# Antibody Fv design against an antibiotic biosynthesis monooxygenase

Target, an antibiotic biosynthesis monooxygenase from Pseudomonadota: MIIVAGYLTVDPGQLTTFERAIAEVVDTVRKEDGCLHYSVLAEDRERGRINVTEVWRDQAAVDTHLAQPWIKDLFARVLPLIKSTDAPIYEVVGVRERHG

Starting Fv, numbered sequentially along each chain: VH: QVQLQESGPGLVKPSETLSLTCTVSGGSDPYDVDAWGWIRQPPGKGLEWIGSILYSGATNYNPSLKSRVTISVDTSKNQFSLKMNSMTAADTAVYYCARLLFNLRLFLERGPVSPFDYWGQGTLVTVSS VL: QSALTQPPSVSGAPGQRVAISCTGSSANIGVRKYIHWYQQLPRTAPKLLIYGNDLRASGVPDRFSGSQSGTSASLVITGLQPEDEADYFCQSSGGFGAPAVFGTGTKVTVL

Predicted structure:
Amino acid sequence: MIIVAGYLTVDPGQLTTFERAIAEVVDTVRKEDGCLHYSVLAEDRERGRINVTEVWRDQAAVDTHLAQPWIKDLFARVLPLIKSTDAPIYEVVGVRERHG
Amino acid sequence: QVQLQESGPGLVKPSETLSLTCTVSGGSDPYDVDAWGWIRQPPGKGLEWIGSILYSGATNYNPSLKSRVTISVDTSKNQFSLKMNSMTAADTAVYYCARLLFNLRLFLERGPVSPFDYWGQGTLVTVSS
Amino acid sequence: QSALTQPPSVSGAPGQRVAISCTGSSANIGVRKYIHWYQQLPRTAPKLLIYGNDLRASGVPDRFSGSQSGTSASLVITGLQPEDEADYFCQSSGGFGAPAVFGTGTKVTVL
Repeated sequence: MIIVAGYLTVDPGQLTTFERAIAEVVDTVRKEDGCLHYSVLAEDRERGRINVTEVWRDQAAVDTHLAQPWIKDLFARVLPLIKSTDAPIYEVVGVRERHG
Repeated sequence: QVQLQESGPGLVKPSETLSLTCTVSGGSDPYDVDAWGWIRQPPGKGLEWIGSILYSGATNYNPSLKSRVTISVDTSKNQFSLKMNSMTAADTAVYYCARLLFNLRLFLERGPVSPFDYWGQGTLVTVSS
Repeated sequence: QSALTQPPSVSGAPGQRVAISCTGSSANIGVRKYIHWYQQLPRTAPKLLIYGNDLRASGVPDRFSGSQSGTSASLVITGLQPEDEADYFCQSSGGFGAPAVFGTGTKVTVL
């Protein structure tokens, strides 16, 4: 299990443009085999801070995601907007069920 | 491997517009997002980034040059270009085109690690009366 | 905009180790910022040596290595050879949307 969790920063004036690009693909990403969670949402609009949380079954699911035909066009639209990233990749050693 | 070659005039008069073209050839990795840049070097001095462009046409420019610079891409010809207005003697330099590495796997593993991994040979542009 | 400072020159005898520093601010060097290194032989275009702080470009000998700590980065050449005499530039990047900033350059002389 692979988790990508952290933040992106965009220029605040570009945030709506970034959100539109993500909105066009989010449902497609969530239906991909091995996508367990996918959330890319603004946390602080004044600072352009975006929360990123992705959970993938395994590395093969991630590689298949990056190989999708539309992924290059998505990145071409969002890369110019991104000023910095801080979203590490975590390899999960175990999962504990939450009681409640 | 990727190859880049600059073309354009080597002499420009003061106040005129510089126009350079870079022709790109060779294959790329399936996870590469095609991107390129222009960098210049005055004789005996350091490197200065002018601007970069994605295959989509999206640009980013050096703030100190932005008012006089336009970079464009023609993907049907595998070319991108530089136009720089209002040239002065201070703009005399070797002008390089280069490929800006953007690989989706590298981006996931390391983030936006974006060096210029392939360079043209450079073309000297002299601004003189 | 921040500058990246390098020593103007360093020198060493063949077989020796030389190190080139690249110093900046947290805007240019640090967490989630990357330093790349270029070699420029006389009258030639720059060539990528090291990228992402410590990754070696294809075909670059393992006697070239890079590291980053705090607001400083370093290029190390071990087993210095006459063909290593060149100018060396660092460069920072934080993505397409951030400016590319080059260092002031270091001339390496092989004695």

All structures and binding effects here are predictions, and experiments might show otherwise.

(1) The first candidate combined heavy-chain V33M (CDR-H1) and F107I (CDR-H3). V33 had touched target L79, and F107 target F75, L79 and T85. It ranked far worse than the starting design, which remained the incumbent. M33 reached target K72, F75 and A76, but I107 made no stable contact, suggesting that isoleucine could not span the surface the ring had covered.

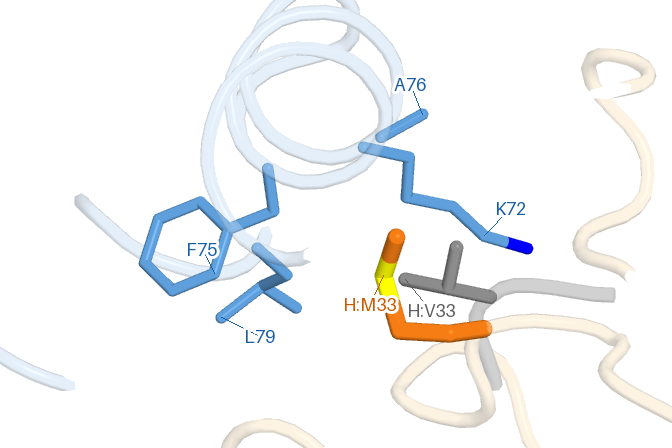
Heavy-chain V33M with target K72, F75, A76 and L79, showing the old side chain in gray, the new in orange and the target in blue. Here and below, any dashes link polar atoms that lie close in one sampled model; the text counts only contacts that most of the models share.

(2) Heavy-chain P112F replaced a CDR-H3 proline lying against target T85, while light-chain I29S changed a CDR-L1 residue without stable contact. The modelled interaction got stronger, and this became the incumbent. S29 stayed clear, whereas F112 packed against target L79 and I82. Covering these hydrophobic residues may have outweighed a lost salt bridge between light-chain R32 and target D86.

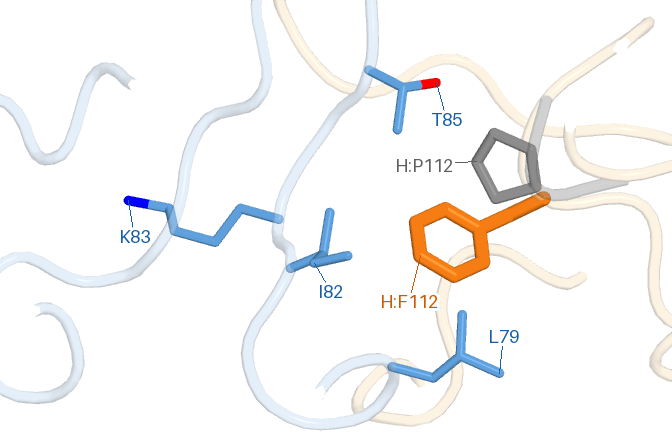
Heavy-chain P112F with target L79, I82, K83 and T85.

(3) Heavy-chain V33E and G111H altered residues that only grazed the target, V33 at K72, F75 and A76, and G111 at T85. The candidate came out far behind in the prediction. E33 formed a salt bridge with target K72 and H111 hydrogen-bonded to the target A87 backbone, but the pose shifted. Lost CDR-H1 hydrogen bonds to target D63 and K72 may have offset these additions.

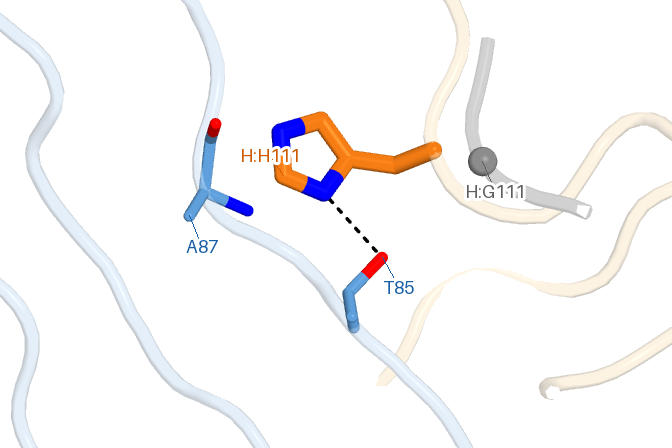
Heavy-chain G111H with target T85 and A87.

(4) Heavy-chain D32K, S56D and F112V were tested together. D32 had made a backbone hydrogen bond with target K72, S56 (CDR-H2) had brushed target A76, and F112 had covered target L79 and I82. A large predicted loss followed. K32 lost the bond, D56 packed on A76, and V112 contacted T85 instead. Uncovering hydrophobic surface and placing lysine near lysine were both plausible costs.

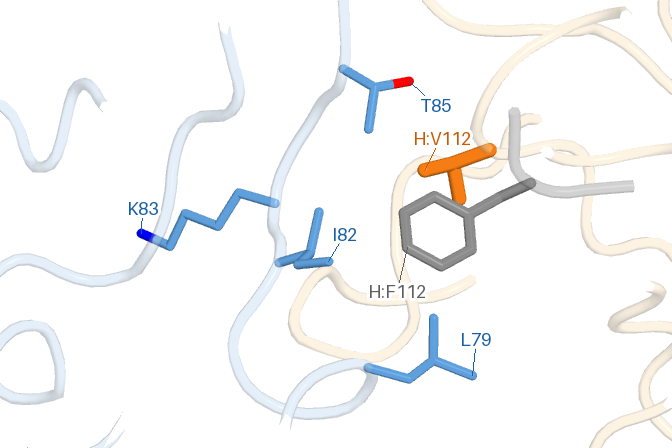
Heavy-chain F112V with target L79, I82, K83 and T85.

(5) Heavy-chain D32Q and L108V were joined by light-chain G95Q (CDR-L3). D32 had bonded to target K72, L108 had touched target strand residues V4 and I89, and G95 had no stable contact. This candidate ranked better and replaced the incumbent. Q32 kept the backbone bond, V108 traded V4 for L66, and Q95 reached target K83. That added contact may have helped, though no mutation was isolated.

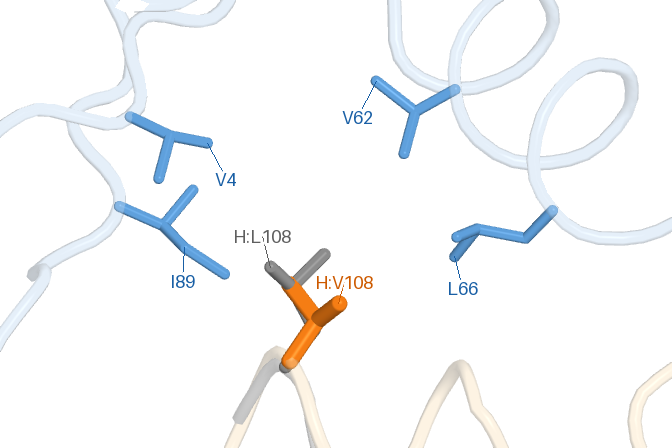
Heavy-chain L108V with target V4, V62, L66 and I89.

(6) Heavy-chain Y31F, F107W and F112Y exchanged aromatic residues. Y31 had touched target D63, L66 and A67, hydrogen-bonding to the D63 backbone; F107 had covered target F75, L79 and T85, and F112 target L79 and I82. The set was predicted to impair binding greatly. F31, lacking the hydroxyl, lost D63; W107 traded L79 for I82; and Y112 kept only L79. Ring size and hydroxyl placement apparently mattered.

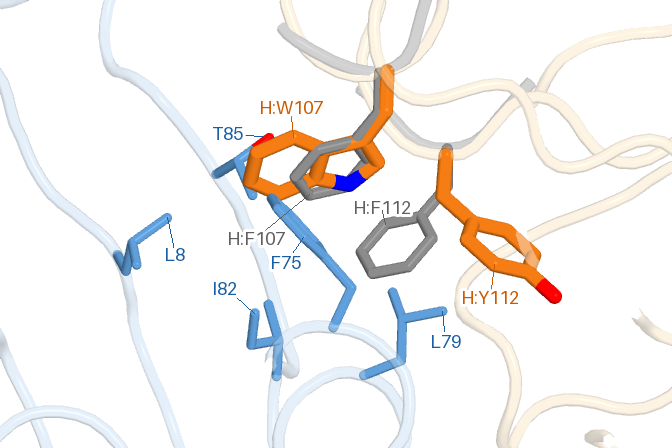
Heavy-chain F107W and F112Y with target L8, F75, L79, I82 and T85.

(7) Heavy-chain V108L reverted the valine touching target L66 and I89, and light-chain G97N replaced a CDR-L3 glycine lacking stable contact. The pair gave a predicted gain and was carried forward. L108 regained target V4, while N97 hydrogen-bonded to the target P80 backbone. Longer hydrophobic reach and the new polar anchor could each have contributed.

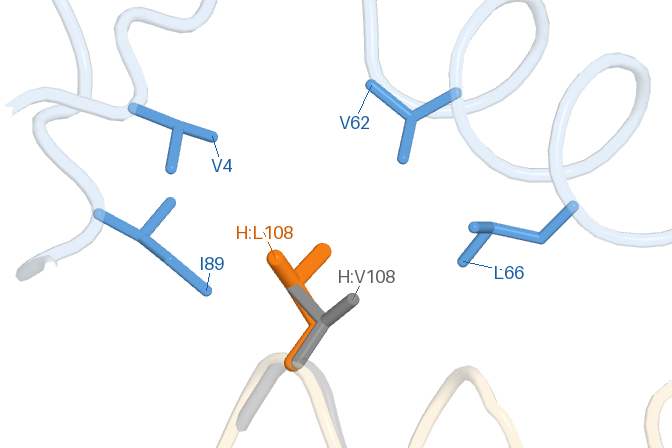
Heavy-chain V108L with target V4, V62, L66 and I89.

(8) Heavy-chain R105K was paired with light-chain F96L. R105 (CDR-H3) had both packed against target D63 and formed a salt bridge with it, and F96 had rested on target P80. The modelled interaction got weaker. K105 kept only the salt bridge, while L96 touched L79 and P80. The flat arginine and phenylalanine groups may have packed better than their replacements.

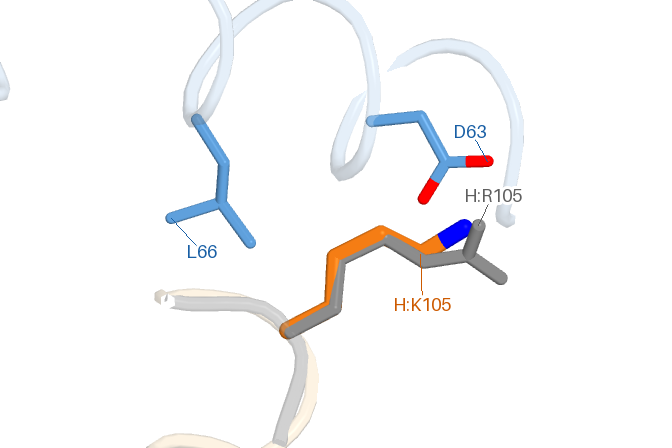
Heavy-chain R105K with target D63 and L66.

(9) Heavy-chain V33N, Y55Q and R105L came next. V33 had touched target K72 and A76, and R105 had paired with target D63. Y55 (CDR-H2) had hydrogen-bonded to target K72 and D73 and packed on D73 and A76. The candidate ranked far worse. N33 and L105 only skimmed the target, and Q55 disengaged. Losing the tyrosine's network and the salt bridge together was the likely cause.

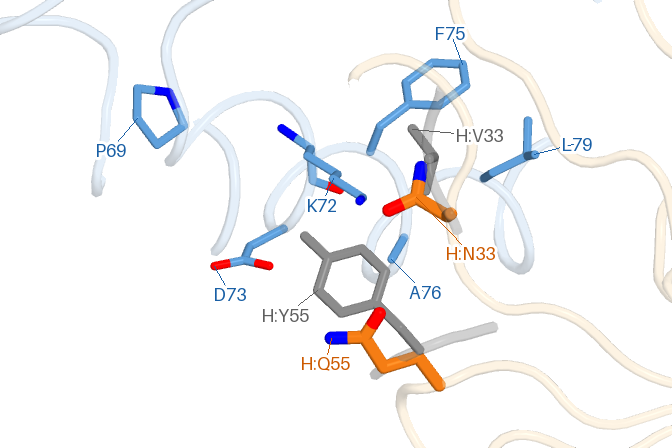
Heavy-chain V33N and Y55Q with target P69, K72, D73, F75, A76 and L79.

(10) Heavy-chain L54R (CDR-H2) accompanied light-chain F96M and N97H. L54 had covered target A76, L79 and P80, F96 had touched P80, and N97 had bonded to its backbone. The predicted loss was large. R54 made no stable contact, M96 moved to L79, and H97 lost the bond. Arginine probably suited this nonpolar patch poorly, and neighbouring heavy-chain Y55 also lost its bonds to the target backbone.

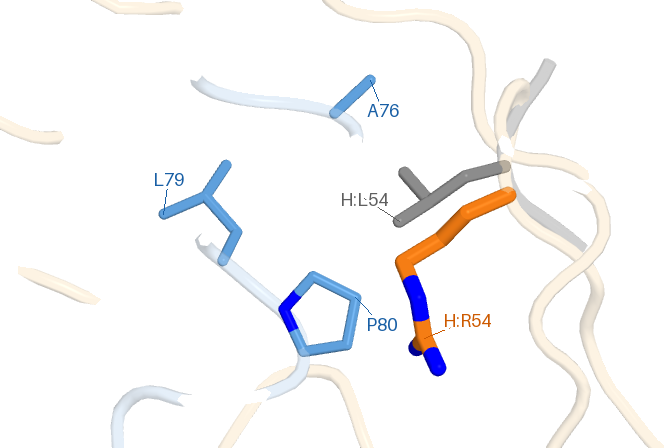
Heavy-chain L54R with target A76, L79 and P80.

(11) Heavy-chain S56G and F102A shortened two side chains. S56 had packed on target A76 and hydrogen-bonded to its backbone, while F102 (CDR-H3) had touched target L79. The modelled interaction became much weaker. Neither replacement held a contact, and heavy-chain Y55 lost its bonds to the target backbone. The truncations probably left this helical surface poorly covered.

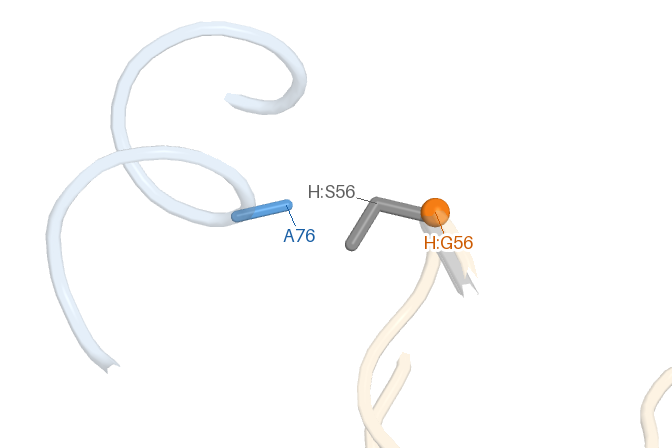
Heavy-chain S56G with target A76.

(12) Heavy-chain P30D was combined with light-chain Q95Y. P30 (CDR-H1) had touched target A67 and made a backbone hydrogen bond with target K72; Q95 had touched target K83. The candidate came out behind in the prediction. Y95 spread across target L79 and I82 through T85, hydrogen-bonding to T85, but D30 disengaged and heavy-chain S56 lost A76. These losses may have outweighed the tyrosine's broader footprint.

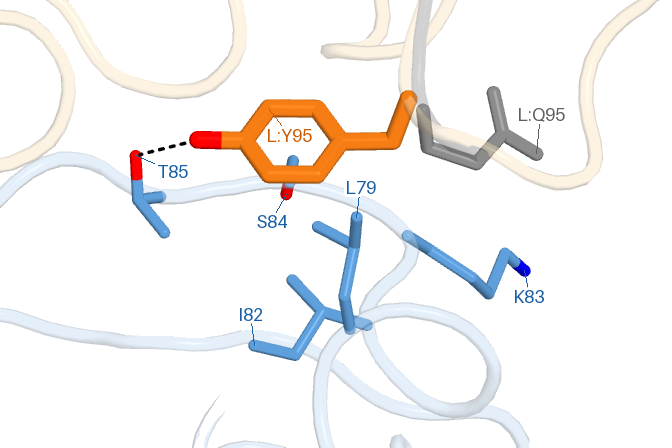
Light-chain Q95Y with target L79, I82, K83, S84 and T85.

(13) Heavy-chain R105P and F112Y were tested with light-chain N97F. The old residues had contacted target D63, target L79 and I82, and the target P80 backbone, respectively. The candidate ranked far worse. No reliable pose emerged, so contacts could not explain the result. Proline removed the charge needed for the salt bridge and may have distorted CDR-H3.

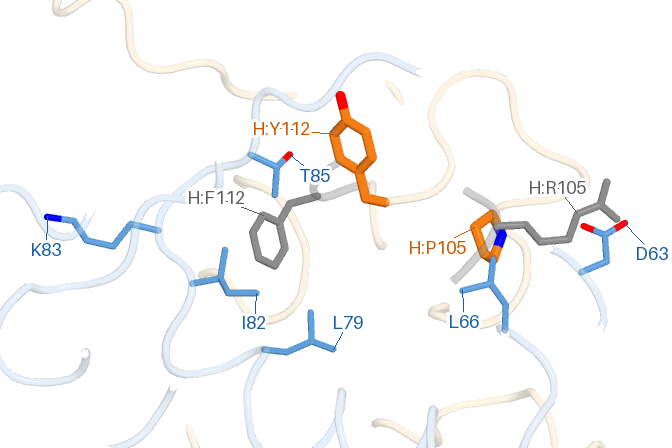
Heavy-chain F112Y and R105P laid onto the incumbent's pose, with target D63, L66, L79, I82, K83 and T85.

(14) Heavy-chain L104E and F112N put polar residues into CDR-H3. L104 had packed against target L66, K72 and F75, and F112 against target L79 and I82. Predicted binding was severely impaired. E104 still lay against L66 and F75, probably an unfavourable setting for a carboxylate, while N112 made no stable contact.

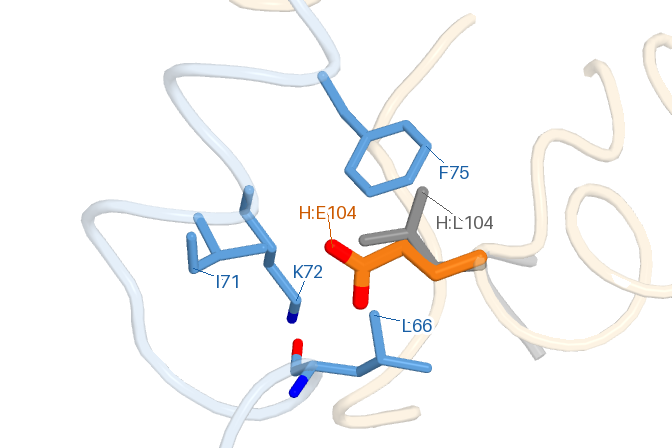
Heavy-chain L104E with target L66, I71, K72 and F75.

(15) Heavy-chain P30Q, L54E and L104F were combined. On the target, P30 had contacted A67 and K72; L54, A76, L79 and P80; and L104, L66, K72 and F75. The result was a large predicted loss. F104 added I71, but Q30 barely reached the target, E54 kept only P80, and heavy-chain Y31 lost D63 and A67. Poorer CDR-H1 and CDR-H2 packing may have masked any benefit from F104.

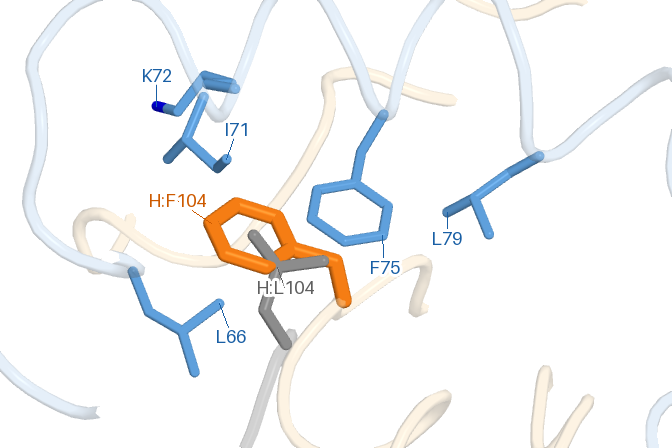
Heavy-chain L104F with target L66, I71, K72, F75 and L79.

(16) Heavy-chain G111N and light-chain F96Y changed a glycine grazing target T85 and a ring resting on target P80. The candidate fell far behind in the prediction. N111 hydrogen-bonded to T85, but Y96 disengaged and heavy-chain S56 lost target A76. As in candidate 3, a new bond at position 111 coincided with losses elsewhere, so glycine may better suit the loop's shape.

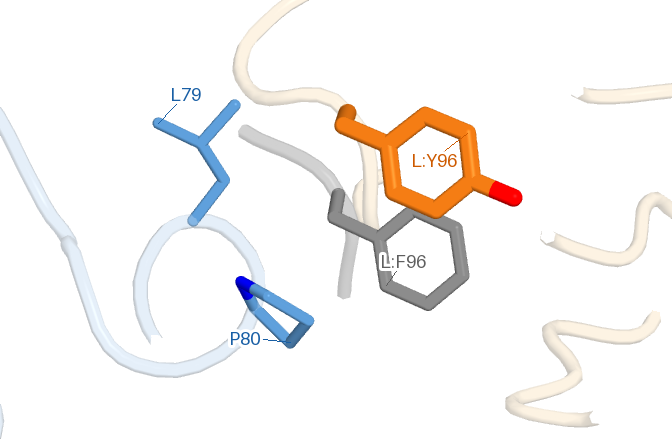
Light-chain F96Y with target L79 and P80.

(17) Heavy-chain Y31K and V33D introduced charges into CDR-H1, where Y31 had covered target D63, L66 and A67, and V33 target K72 and A76. This candidate ranked far worse. Its pose was too uncertain to assign contacts. Although target D63 and K72 offered opposite charges, these positions may depend more on nonpolar packing.

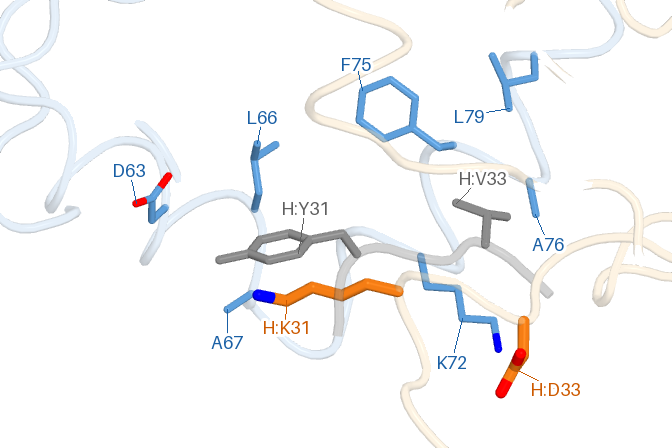
Heavy-chain Y31K and V33D with target D63, L66, A67, K72, F75, A76 and L79.

Candidate 7 was the best overall, ranking far better than the start with a confidently predicted interface. It carried heavy-chain D32Q and P112F and light-chain I29S, G95Q and G97N.

Final sequence: VH: QVQLQESGPGLVKPSETLSLTCTVSGGSDPYQVDAWGWIRQPPGKGLEWIGSILYSGATNYNPSLKSRVTISVDTSKNQFSLKMNSMTAADTAVYYCARLLFNLRLFLERGFVSPFDYWGQGTLVTVSS VL: QSALTQPPSVSGAPGQRVAISCTGSSANSGVRKYIHWYQQLPRTAPKLLIYGNDLRASGVPDRFSGSQSGTSASLVITGLQPEDEADYFCQSSGQFNAPAVFGTGTKVTVL

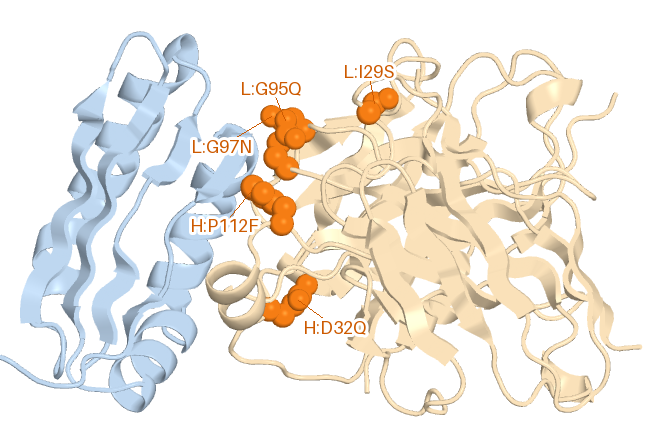
The final complex, with the target in pale blue, the binder in pale orange and side chains differing from the start as orange spheres.

The predictions favoured hydrophobic coverage of the target's helical face and adjoining strands. Heavy-chain F102, F107 and F112 converged on target L79, with F107 also covering F75 and F112 covering I82. Leucine suited heavy-chain positions 54 (target A76 to P80), 104 (target L66 and F75) and 108 (target V4 and I89). Heavy-chain P30 and V33 fitted beside target K72, and light-chain F96 against target P80.

Favoured polar contacts came from heavy-chain Y55 to target K72 and D73, heavy-chain R105 to target D63 (also covered by heavy-chain Y31), and heavy-chain S56 and light-chain N97 to the target backbone at A76 and P80. Light-chain Q95 extended the interface to target K83.

Because mutations were always combined, individual effects remain inferred. The predictions nevertheless argued against charges at heavy-chain 31, 33, 54 and 104, against shrinking the aromatic residues or even swapping them for other aromatics, and against replacing heavy-chain G111. New contacts generally did not make up for disrupting several established ones.